Target sequence: MSEPHVDPLRIEPTEDRERLQIEWKDGVVSEYVPRYLRLLCPCAGCVDEMSGVRTLIPESVDANIYPTAIHYIGQYALQFVWSDGHSTGLYTFEYLREIWDAEPGSL

Starting antibody Fv: VH: EVQLVQSGAEVKKPGSSVKVSCKASGGSFGDGGFSWVRQAPGQGLEWMGGIPPILGTANYAQKFQGRVTITADESTSTAYMELSSLRSEDTAVYYCARLTIGLGGLQIWGQGTLVTVSS VL: NFMLTQPHSVSESPGKTVTISCTRSSGSIRRNAVYWYQQRPGSAPTTVIYRNSRRPSGVPDRFSGSIDSSSNSASLTISGLKTEDEADYYCQSRDSSTGARVFGGGTKLTVL

Co-folded model of the target and the binder:
């Protein structure tokens, strides 16, 4: 079974529609800037699977990038379809939670 | 496996600047954030600011706005903190800490850098 | 813009259990994860609890963390106290609006 901290209750845009918001069963509410999520895409086109080194070049990602669709993948992940056509990243709920918890505050 | 190694201790005069480095090994440098935390003698931990290297934009505690600059260099896997206009009250151990994506948000600490400000 | 309040010191005998509180002055304790750090004299801090209740590899299971929404607080509980647990303990959480990281004032644990 999923632990509460990686079990989402609600996934929706913020009121100003600038960010994605996730409410988790442990009561944490996380927010994500779209460009930051896109830069952290975990797919094999963005990260070398052997070395773990990120190959995505930040300058190649539009400053105004946004998700055109968001799909659940089973009960454990989201797939974002980005405005640049990119859609190959599988963002597990654990990964999304780690992104939020590791944010140093300059987002 | 993930390690943070900081530059050595420094003795500085009031009014000068200090730049402390924090070299990361293991894990992906861009995936996560670096924080700088200081501890004056006999005092608690005080957050100074942080940076997610992939974005390159730092955030600073209000107390240090205008005096601190935090940067990250992906090519050398090194984060930096520079504190200017030093005063005797800035005498402290300066720590870098890293919250890593992919390790569950676990925070790893550097060994600390003593900065002594005296005339 | 909030404070985390911890007791200045706590003490207890070897083999007993101690609980260190961390009370958030404004905003809900539940909205941002709470971390706990142990700092022995002369050493850098180390993480003993992350994400409210999780233990890093190598931290004994006698360390546990919890949150309580009704008192707006987090707790670090150490059971089976050992003399090696004598250290300073800090809680830490995040300000959602600014992203700043806020530490509690620290608690000195003495094992008598």
């Amino acid at each position: 079974m999923s632990e509460p901290h990686v079990d989402p209750l609600r996934i929706e845009p913020t009121e100003d529609r600038e960010r994605l918001q996730i409410e988790w069963k442990d009561g944490v509410v996380s927010e994500y800037v779209p460009r930051y999520l896109r830069l952290l895409c975990p797919c094999a086109g963005c990260v070398d699977e052997m070395s773990g080194v990120r190959t995505l070049i930040p300058e190649s990602v539009d400053a105004n990038i946004y998700p055109t669709a968001i799909h659940y993948i089973g009960q454990y992940a989201l797939q974002f379809v980005w405005s640049d056509g990119h859609s190959t990243g599988l963002y597990t709920f654990e990964y999304l939670r780690e992104i939020w918890d590791a944010e140093p505050g300059s987002l | 496996e993930v390690q943070l190694v900081q530059s050595g201790a420094e003795v500085k005069k009031p009014g000068s600047s200090v730049k402390v480095s924090c070299k990361a090994s293991g894990g992906s440098f861009g995936d996560g954030g670096f924080s700088w935390v200081r501890q004056a003698p006999g005092q608690g931990l005080e957050w100074m600011g942080g940076i997610p290297p992939i974005l390159g934009t730092a955030n600073y505690a209000q107390k240090f706005q205008g005096r601190v600059t935090i940067t990250a260099d992906e090519s050398t896997s090194t984060a930096y903190m520079e504190l200017s206009s030093l005063r005797s009250e800035d005498t402290a151990v300066y720590y870098c800490a890293r919250l890593t994506i992919g390790l569950g948000g676990l925070q790893i600490w550097g060994q600390g850098t003593l900065v002594t400000v005296s005339s | 813009n909030f404070m985390l309040t911890q007791p200045h010191s706590v003490s207890e005998s070897p083999g007993k259990t101690v609980t260190i509180s961390c009370t958030r002055s404004s905003g809900s304790i539940r909205r941002n994860a709470v971390y706990w750090y142990q700092q022995r004299p002369g050493s850098a801090p180390t993480t003993v609890i992350y994400r409210n209740s999780r233990r890093p590899s190598g931290v004994p299971d006698r360390f546990s963390g919890s949150i309580d929404s009704s008192s707006n607080s987090a707790s670090l509980t150490i059971s089976g106290l050992k003399t090696e647990d004598e250290a300073d303990y800090y809680c830490q959480s995040r300000d959602s609006s600014t992203g700043a990281r806020v530490f509690g004032g620290g608690t000195k644990l003495t094992v008598l």

The target is a bacterial protein containing a gamma-butyrobetaine hydroxylase-like N-terminal domain. Numbering is sequential along each chain rather than by an antibody scheme. Binder residues always carry VH or VL, and residues without a prefix belong to the target.

The site centres on the helix spanning E94 to A102 and the loop from E103 to L107. VH covers a hydrophobic patch made of Y36, L39, L40, Y95 and I99, with target R54 at its edge. VL meets W100, D101 and E103, along with E3, H5 and the stretch from D26 to V29. All structures and binding effects here are calculated, and only experiments could confirm them.

The first mutant combines VH I101→V and VL R54→Y. In the starting design, the CDR-H3 isoleucine rests against L40, Y95, E98 and I99, while the CDR-L2 arginine forms a salt bridge with E3 and a hydrogen bond with H5. The pair is predicted to be tolerated, without a gain, so the starting design stays. Valine keeps the helix contacts but no longer reaches L40, and tyrosine lies against E3 and P4. A smaller branched side chain probably preserves enough of the packing.

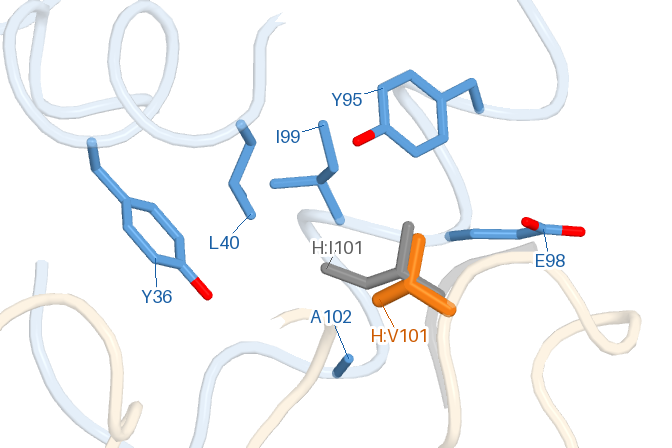
VH I101→V among L40, Y95, E98 and I99, with the old side chain in gray, the new one in orange and target residues in blue. Throughout, dashed lines are the polar contacts of just the one model drawn; the text counts only contacts that most of the models share.

VH I101→V is next paired with VL R31→S, which replaces a CDR-L1 arginine lying against V29. Predicted affinity falls sharply, and no reliable binding geometry emerges. Since the valine was tolerated in the previous pairing, suspicion falls on the serine, which may be too short to cover V29.

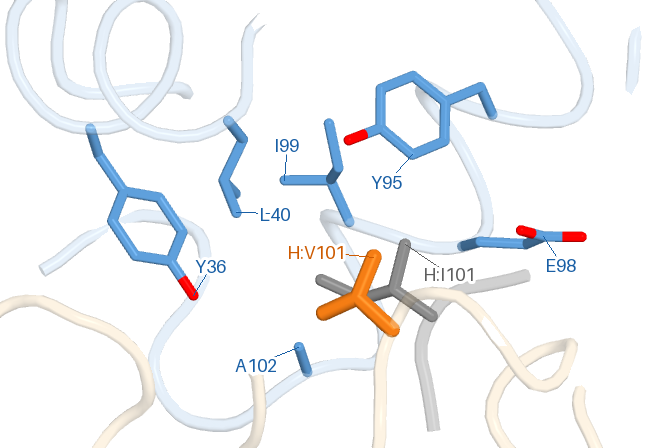
VH I101→V, shown with Y36, L40, Y95, I99 and A102.

Another mutant carries VH L55→I, VH L99→D and VH T100→E. VH L55 contacts Y36 and L107, VH L99 sits on A102, and VH T100 only grazes that alanine. The set is strongly disfavored by the calculation, which cannot place the binder with confidence. New carboxylates beside a helix bearing E98 and D101 plausibly bring repulsion where there was nonpolar contact, though the changes are not separated.

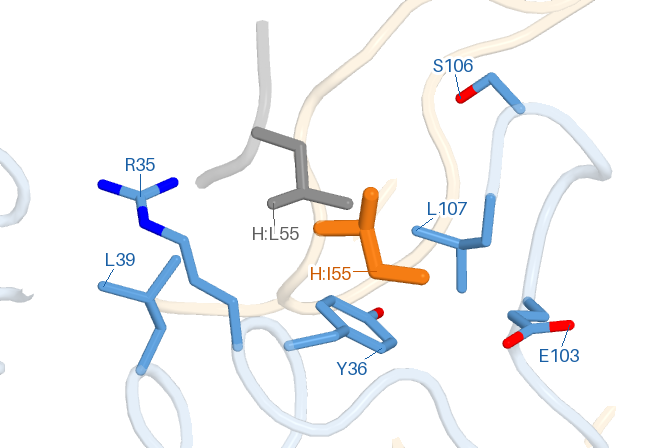
VH L55→I near Y36, L39 and L107, with the mutant superimposed on the earlier design's pose.

VH G33→R and VH N59→Q alter a CDR-H1 glycine that skims A102 and P104 and a CDR-H2 asparagine that lies against G105 and S106. Predicted affinity rises substantially, making this the best design so far. Glutamine rests on P104 and hydrogen-bonds to its backbone, while arginine only brushes A102, E103 and P104. Elsewhere, VH D31 gains contact with L40, VH L99 with D101 and VH I101 with A102, although losses include the salt bridge from VL R94 to E103. Better seating around the end of the helix may explain the gain, but neither change can be credited alone.

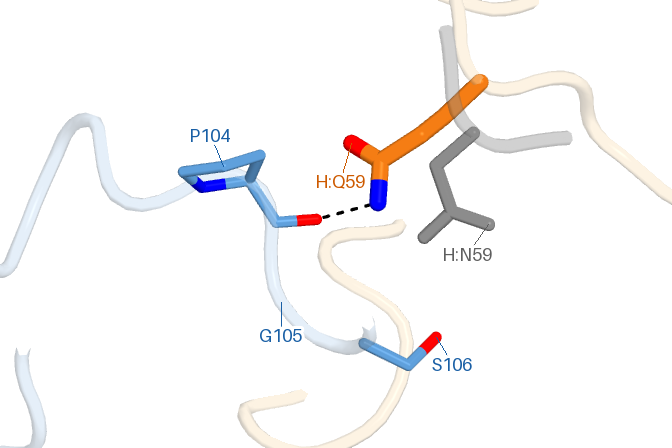
VH N59→Q beside P104, G105 and S106.

On this new background, VL A33→L enlarges a residue that scarcely reaches D101, and VL R54→L replaces an arginine now paired with E3 and E94. The predicted effect is negative. VL L33 packs against D101 and VL L54 against H5, while VH Q59 loses its hold on P104 and VL R31 its backbone hydrogen bond to W100. Extra bulk at D101 may nudge the binder out of place, and the lost charge pairs may also contribute.

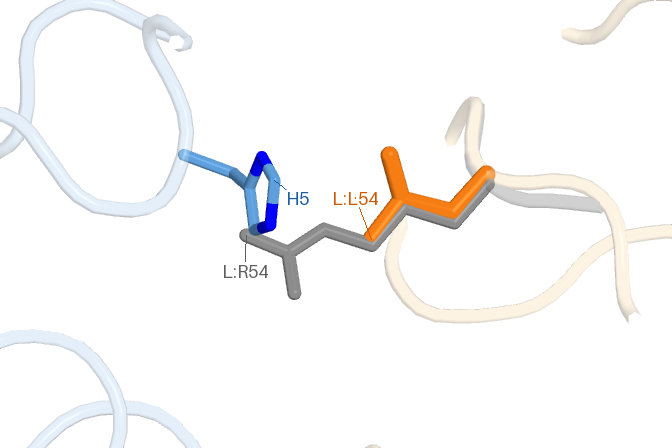
VL R54→L next to H5, with the old binder superimposed on the new pose.

The next mutant joins VH D31→V, VH I101→Y and VL R101→N. The aspartate pairs with target R54 and touches L40, the isoleucine fills the space between L40 and the central helix, and the CDR-L3 arginine hydrogen-bonds to the D101 backbone. The combination is computed to be highly unfavorable. The binder shifts: tyrosine leaves Y95 and I99 and bonds to E103, valine merely leans on target R54, and asparagine has no stable partner. VH I54 also loses Y36, and VH Q59 loses P104. The ring may fit poorly in the isoleucine's place, with the loss of polar anchors adding to the cost.

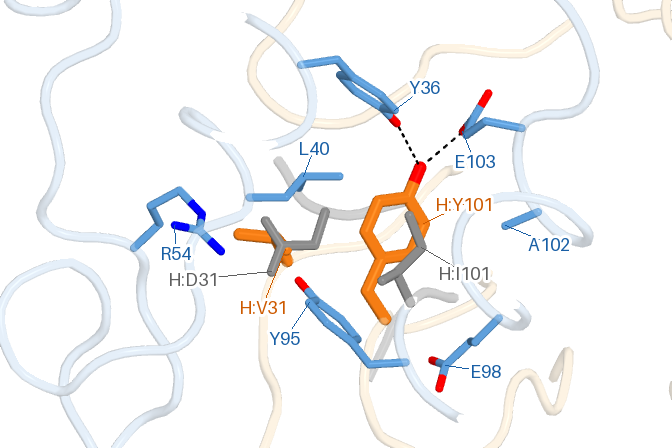
VH I101→Y and VH D31→V with target residues L40, R54, Y95 and E103.

The same positions, with their contacts to target R54, the hydrophobic patch and the D101 backbone, then receive VH D31→I, VH I101→A and VL R101→I. This is predicted to be severely damaging. No dependable complex is modelled, so any explanation rests on chemistry. Alanine would leave much of the patch uncovered, and isoleucine side chains can supply neither a salt bridge nor a hydrogen bond.

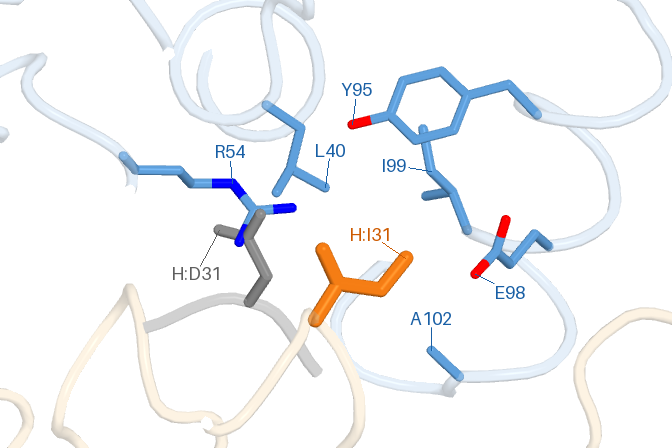
VH D31→I, shown with target residues L40, R54 and Y95.

VH Q59→W, VH I101→Y and VL R54→Q replace, respectively, the contact with P104, the packing around L40 and I99, and the salt bridges to E3 and E94. Predicted affinity falls steeply, and the binder's position is uncertain. Large aromatic rings may be hard to accommodate where smaller side chains already meet the target.

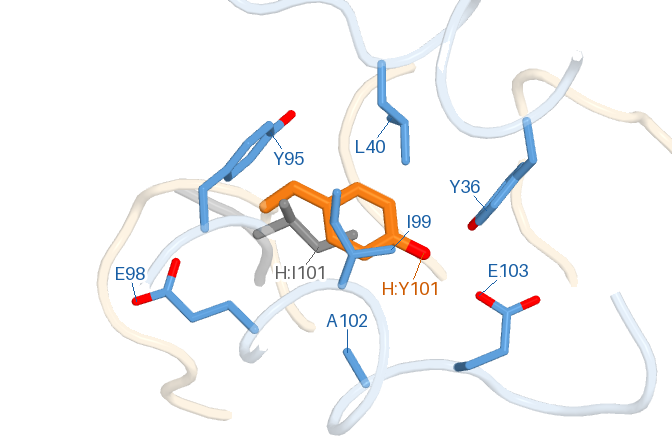
VH I101→Y amid L40, Y95, I99, A102 and E103.

Within CDR-H3, VH T100→N changes a residue in marginal contact with E98, and VH G102→Y changes a glycine whose backbone hydrogen-bonds to that glutamate. The calculation strongly disfavors the pair and yields no trustworthy pose. Glycine may allow a close approach or a loop shape that tyrosine cannot match, although a role for the threonine is not excluded.

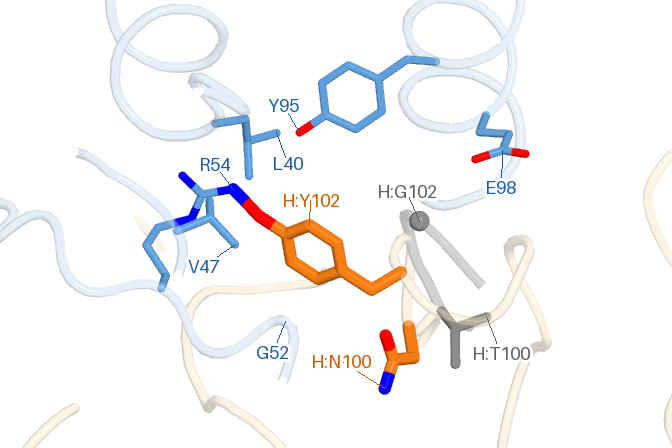
VH G102→Y and VH T100→N with target residues L40, V47, R54, Y95 and E98.

VH D31→N comes together with VL R54→Y. The aspartate contacts L40 and target R54, and the arginine pairs with E3 and E94. The result is computed to be unfavorable. Asparagine holds target R54 through a hydrogen bond instead of a salt bridge, and tyrosine makes no lasting contact. Because this tyrosine was tolerated earlier, the missing negative charge is the likelier cause, though the background was different then.

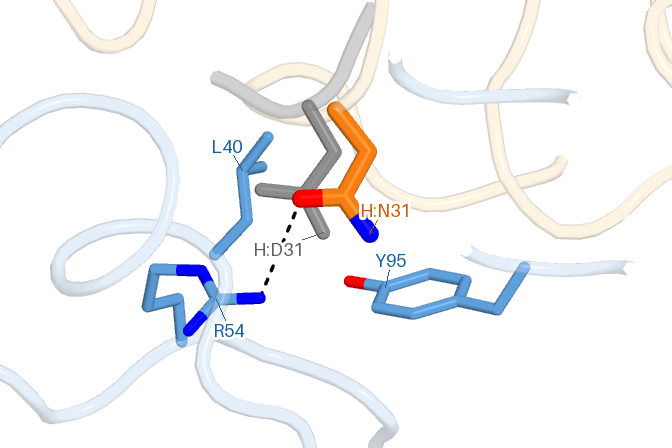
VH D31→N beside target residues L40, R54 and Y95.

In another mutant, VH I101→T alters the residue on the hydrophobic patch, and VL R101→K alters the one bonded to the D101 backbone. The predicted effect is strongly negative, with no well-defined complex. Both changes look conservative, yet either could matter. Threonine brings a hydroxyl into nonpolar surroundings, and lysine keeps the charge but lacks the flat guanidinium group that suits backbone carbonyls.

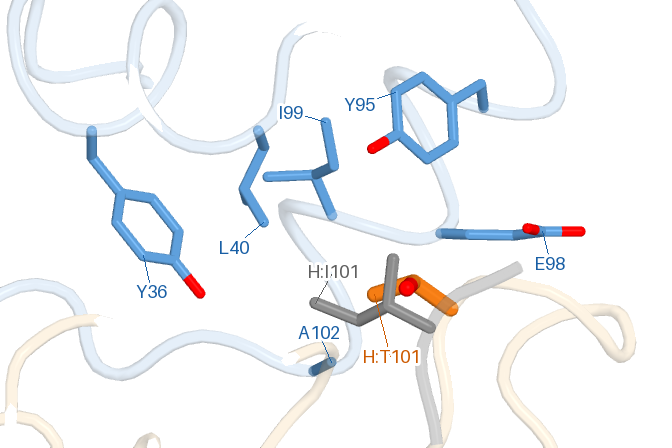
VH I101→T among Y36, L40, Y95 and I99.

VH R33→T and VL R30→G each replace an arginine with only glancing contacts, the former at A102, E103 and P104, the latter at D26 and V28. The pair is predicted to be advantageous and becomes the best design so far. Threonine just reaches A102 and glycine just reaches V28, so the contacts do not explain the gain. Shedding long, flexible side chains that do little at the interface may help.

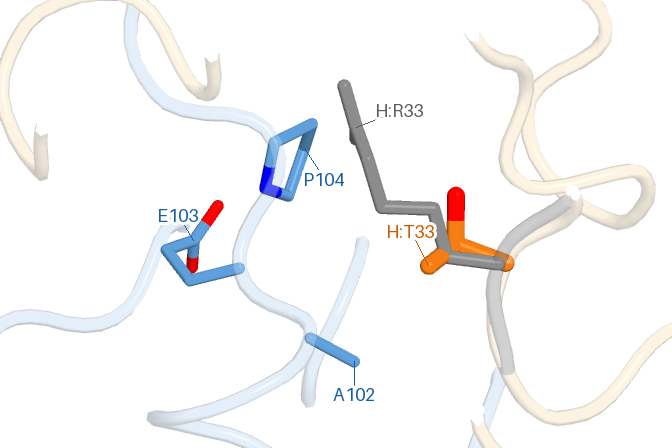
VH R33→T next to A102, E103 and P104.

From there, VH I101→F is combined with VL R51→G. The isoleucine touches L40, Y95, I99 and A102, and the CDR-L2 arginine forms salt bridges with E3, E94 and D101. Predicted affinity falls by a wide margin. Phenylalanine still covers the patch, but glycine makes no consistent contact, and the hydrogen bonds from VH Q59 to P104 and from VL R31 to V29 disappear. The ring may displace neighbouring loops, or the glycine may leave CDR-L2 unsupported.

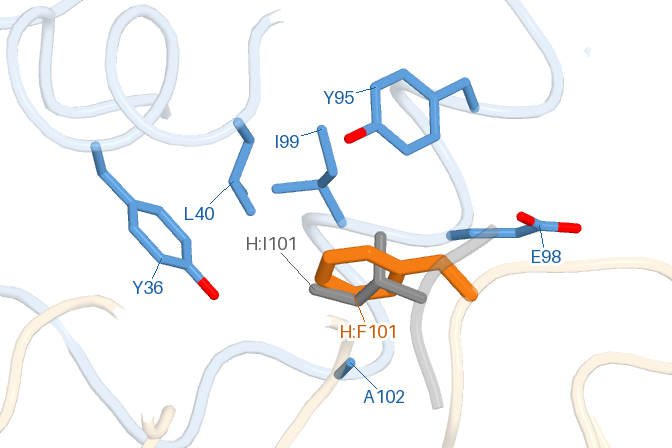
VH I101→F with L40, Y95, E98, I99 and A102.

The next set is VH G30→L, VH Q59→N and VL R51→D. The glycine has no regular partner, the glutamine holds P104, and the arginine pairs with E3, E94 and D101. This mutant is favored by the calculation and is carried forward as the best design so far. Leucine packs against target R54, while the restored asparagine keeps the P104 hydrogen bond and also touches G105. Aspartate lies against H5 and forms a salt bridge with R97, despite the like charges of D26 and D101 nearby. This mixed surface evidently offers partners for either charge, so the gain could come from the charge reversal, the added packing or both.

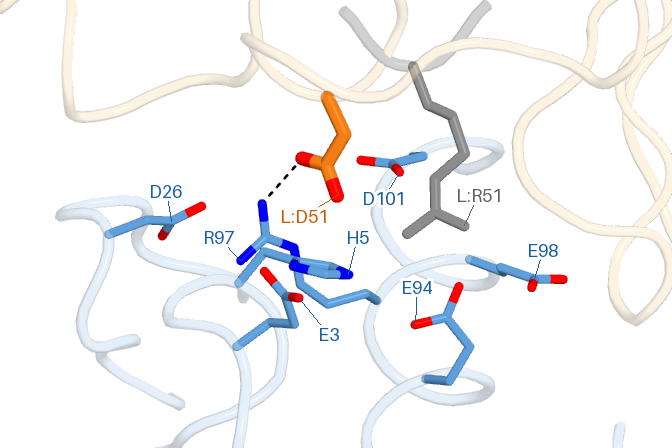
VL R51→D surrounded by E3, H5, D26, E94, R97 and D101.

VH L55→I and VL R54→H change a leucine resting on Y36 and L107 and an arginine that now bonds to H5 and pairs with E94. Predicted affinity is essentially unchanged, and the best design so far stays. Isoleucine keeps the leucine's partners and histidine still touches H5, though VH N59 no longer packs against P104. The isomer seems an adequate substitute, and the E94 salt bridge appears dispensable.

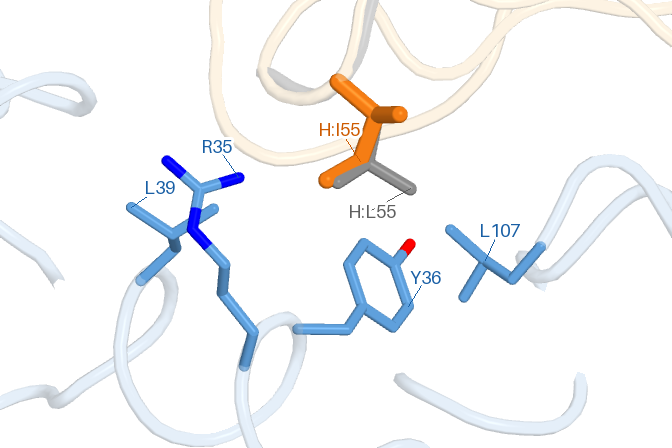
VH L55→I beside R35, Y36, L39 and L107.

VH D31→Y, VH N59→L and VL R101→H replace the salt bridge to target R54, the hydrogen bond to the P104 backbone, and the hydrogen bonds to the D101 and E103 backbone. Together they are predicted to be very damaging, and no convincing pose is found. Losing polar anchors in separate loops at once is a plausible cause.

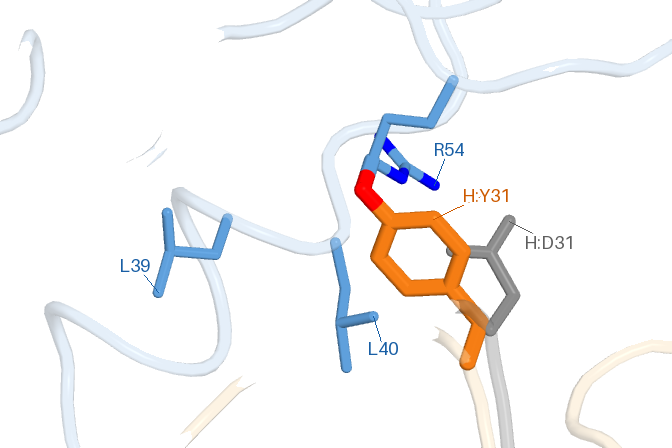
VH D31→Y near target residues L39, L40 and R54.

A further mutant carries VH D31→N, VL D51→R and VL R54→Y. These residues pair with target R54, R97 and E94, respectively, and those in VL also touch H5. The predicted effect is negative. Asparagine keeps only a hydrogen bond to target R54, the returning arginine pairs with E94 and D101, and tyrosine rests on P4. Weakening the VH D31 charge pair is again a reasonable suspect, although it is not isolated.

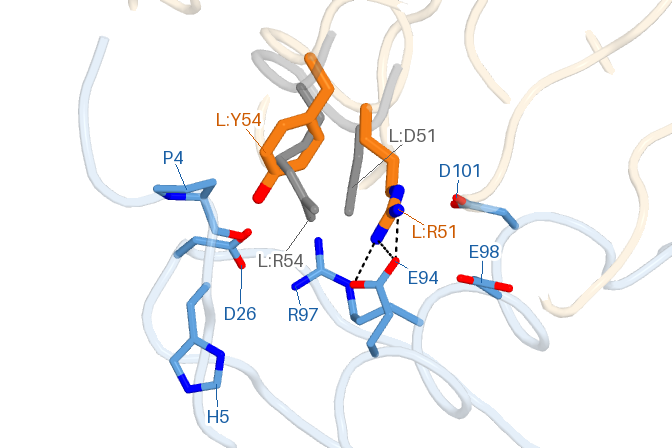
VL D51→R and VL R54→Y with P4, H5, E94, R97 and D101.

The best design overall is the one produced by VH G30→L, VH Q59→N and VL R51→D. Its net differences from the start are VH G30→L, VH G33→T, VL R30→G and VL R51→D. It ranks far above the starting design in predicted binding, and its interface is modelled with confidence.

Final sequence: VH: EVQLVQSGAEVKKPGSSVKVSCKASGGSFLDGTFSWVRQAPGQGLEWMGGIPPILGTANYAQKFQGRVTITADESTSTAYMELSSLRSEDTAVYYCARLTIGLGGLQIWGQGTLVTVSS VL: NFMLTQPHSVSESPGKTVTISCTRSSGSIGRNAVYWYQQRPGSAPTTVIYDNSRRPSGVPDRFSGSIDSSSNSASLTISGLKTEDEADYYCQSRDSSTGARVFGGGTKLTVL

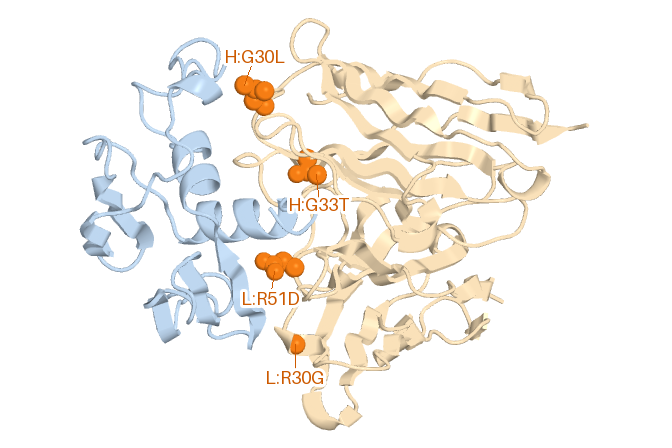
The whole final complex, with the target in pale blue, the binder in pale orange and side chains that differ from the start as orange spheres.

The predictions favor a binder with medium-sized aliphatic side chains at its centre: VH I101 against L40, Y95 and I99, VH I54 and VH L55 on Y36, and VH L99 on A102. Valine appears acceptable at VH 101, as does isoleucine at VH 55. VH G102 and VH G104 bring the CDR-H3 backbone up to E98.

Around this core, the favored polar residues largely grip the target's backbone. VH T33 bonds to A102, an amide at VH 59 to P104, and VL R94 and VL R101 to W100, D101 and E103. VL G30 and VL R31 pair backbone to backbone with V28 and V29, the arginine also covering V29. Target R54 is best met by aspartate at VH 31, with leucine beside it at VH 30. CDR-L2 allows more variety, since VL 51 finds partners with either charge, aspartate being in the best design, and VL 54 can accept histidine or, in the starting background, tyrosine.

The calculations argue against aromatic, polar or very small residues at VH 101, acids at VH 99 and VH 100, and bulk at VH 102. They also discourage hydrophobic replacements at VH 59, glycine at VL 51, and giving up VH D31, VL R31 or VL R101. Each of these changes was assessed alongside others, so the warnings are firmest where they recur, at VH 31, VH 101 and VL 101.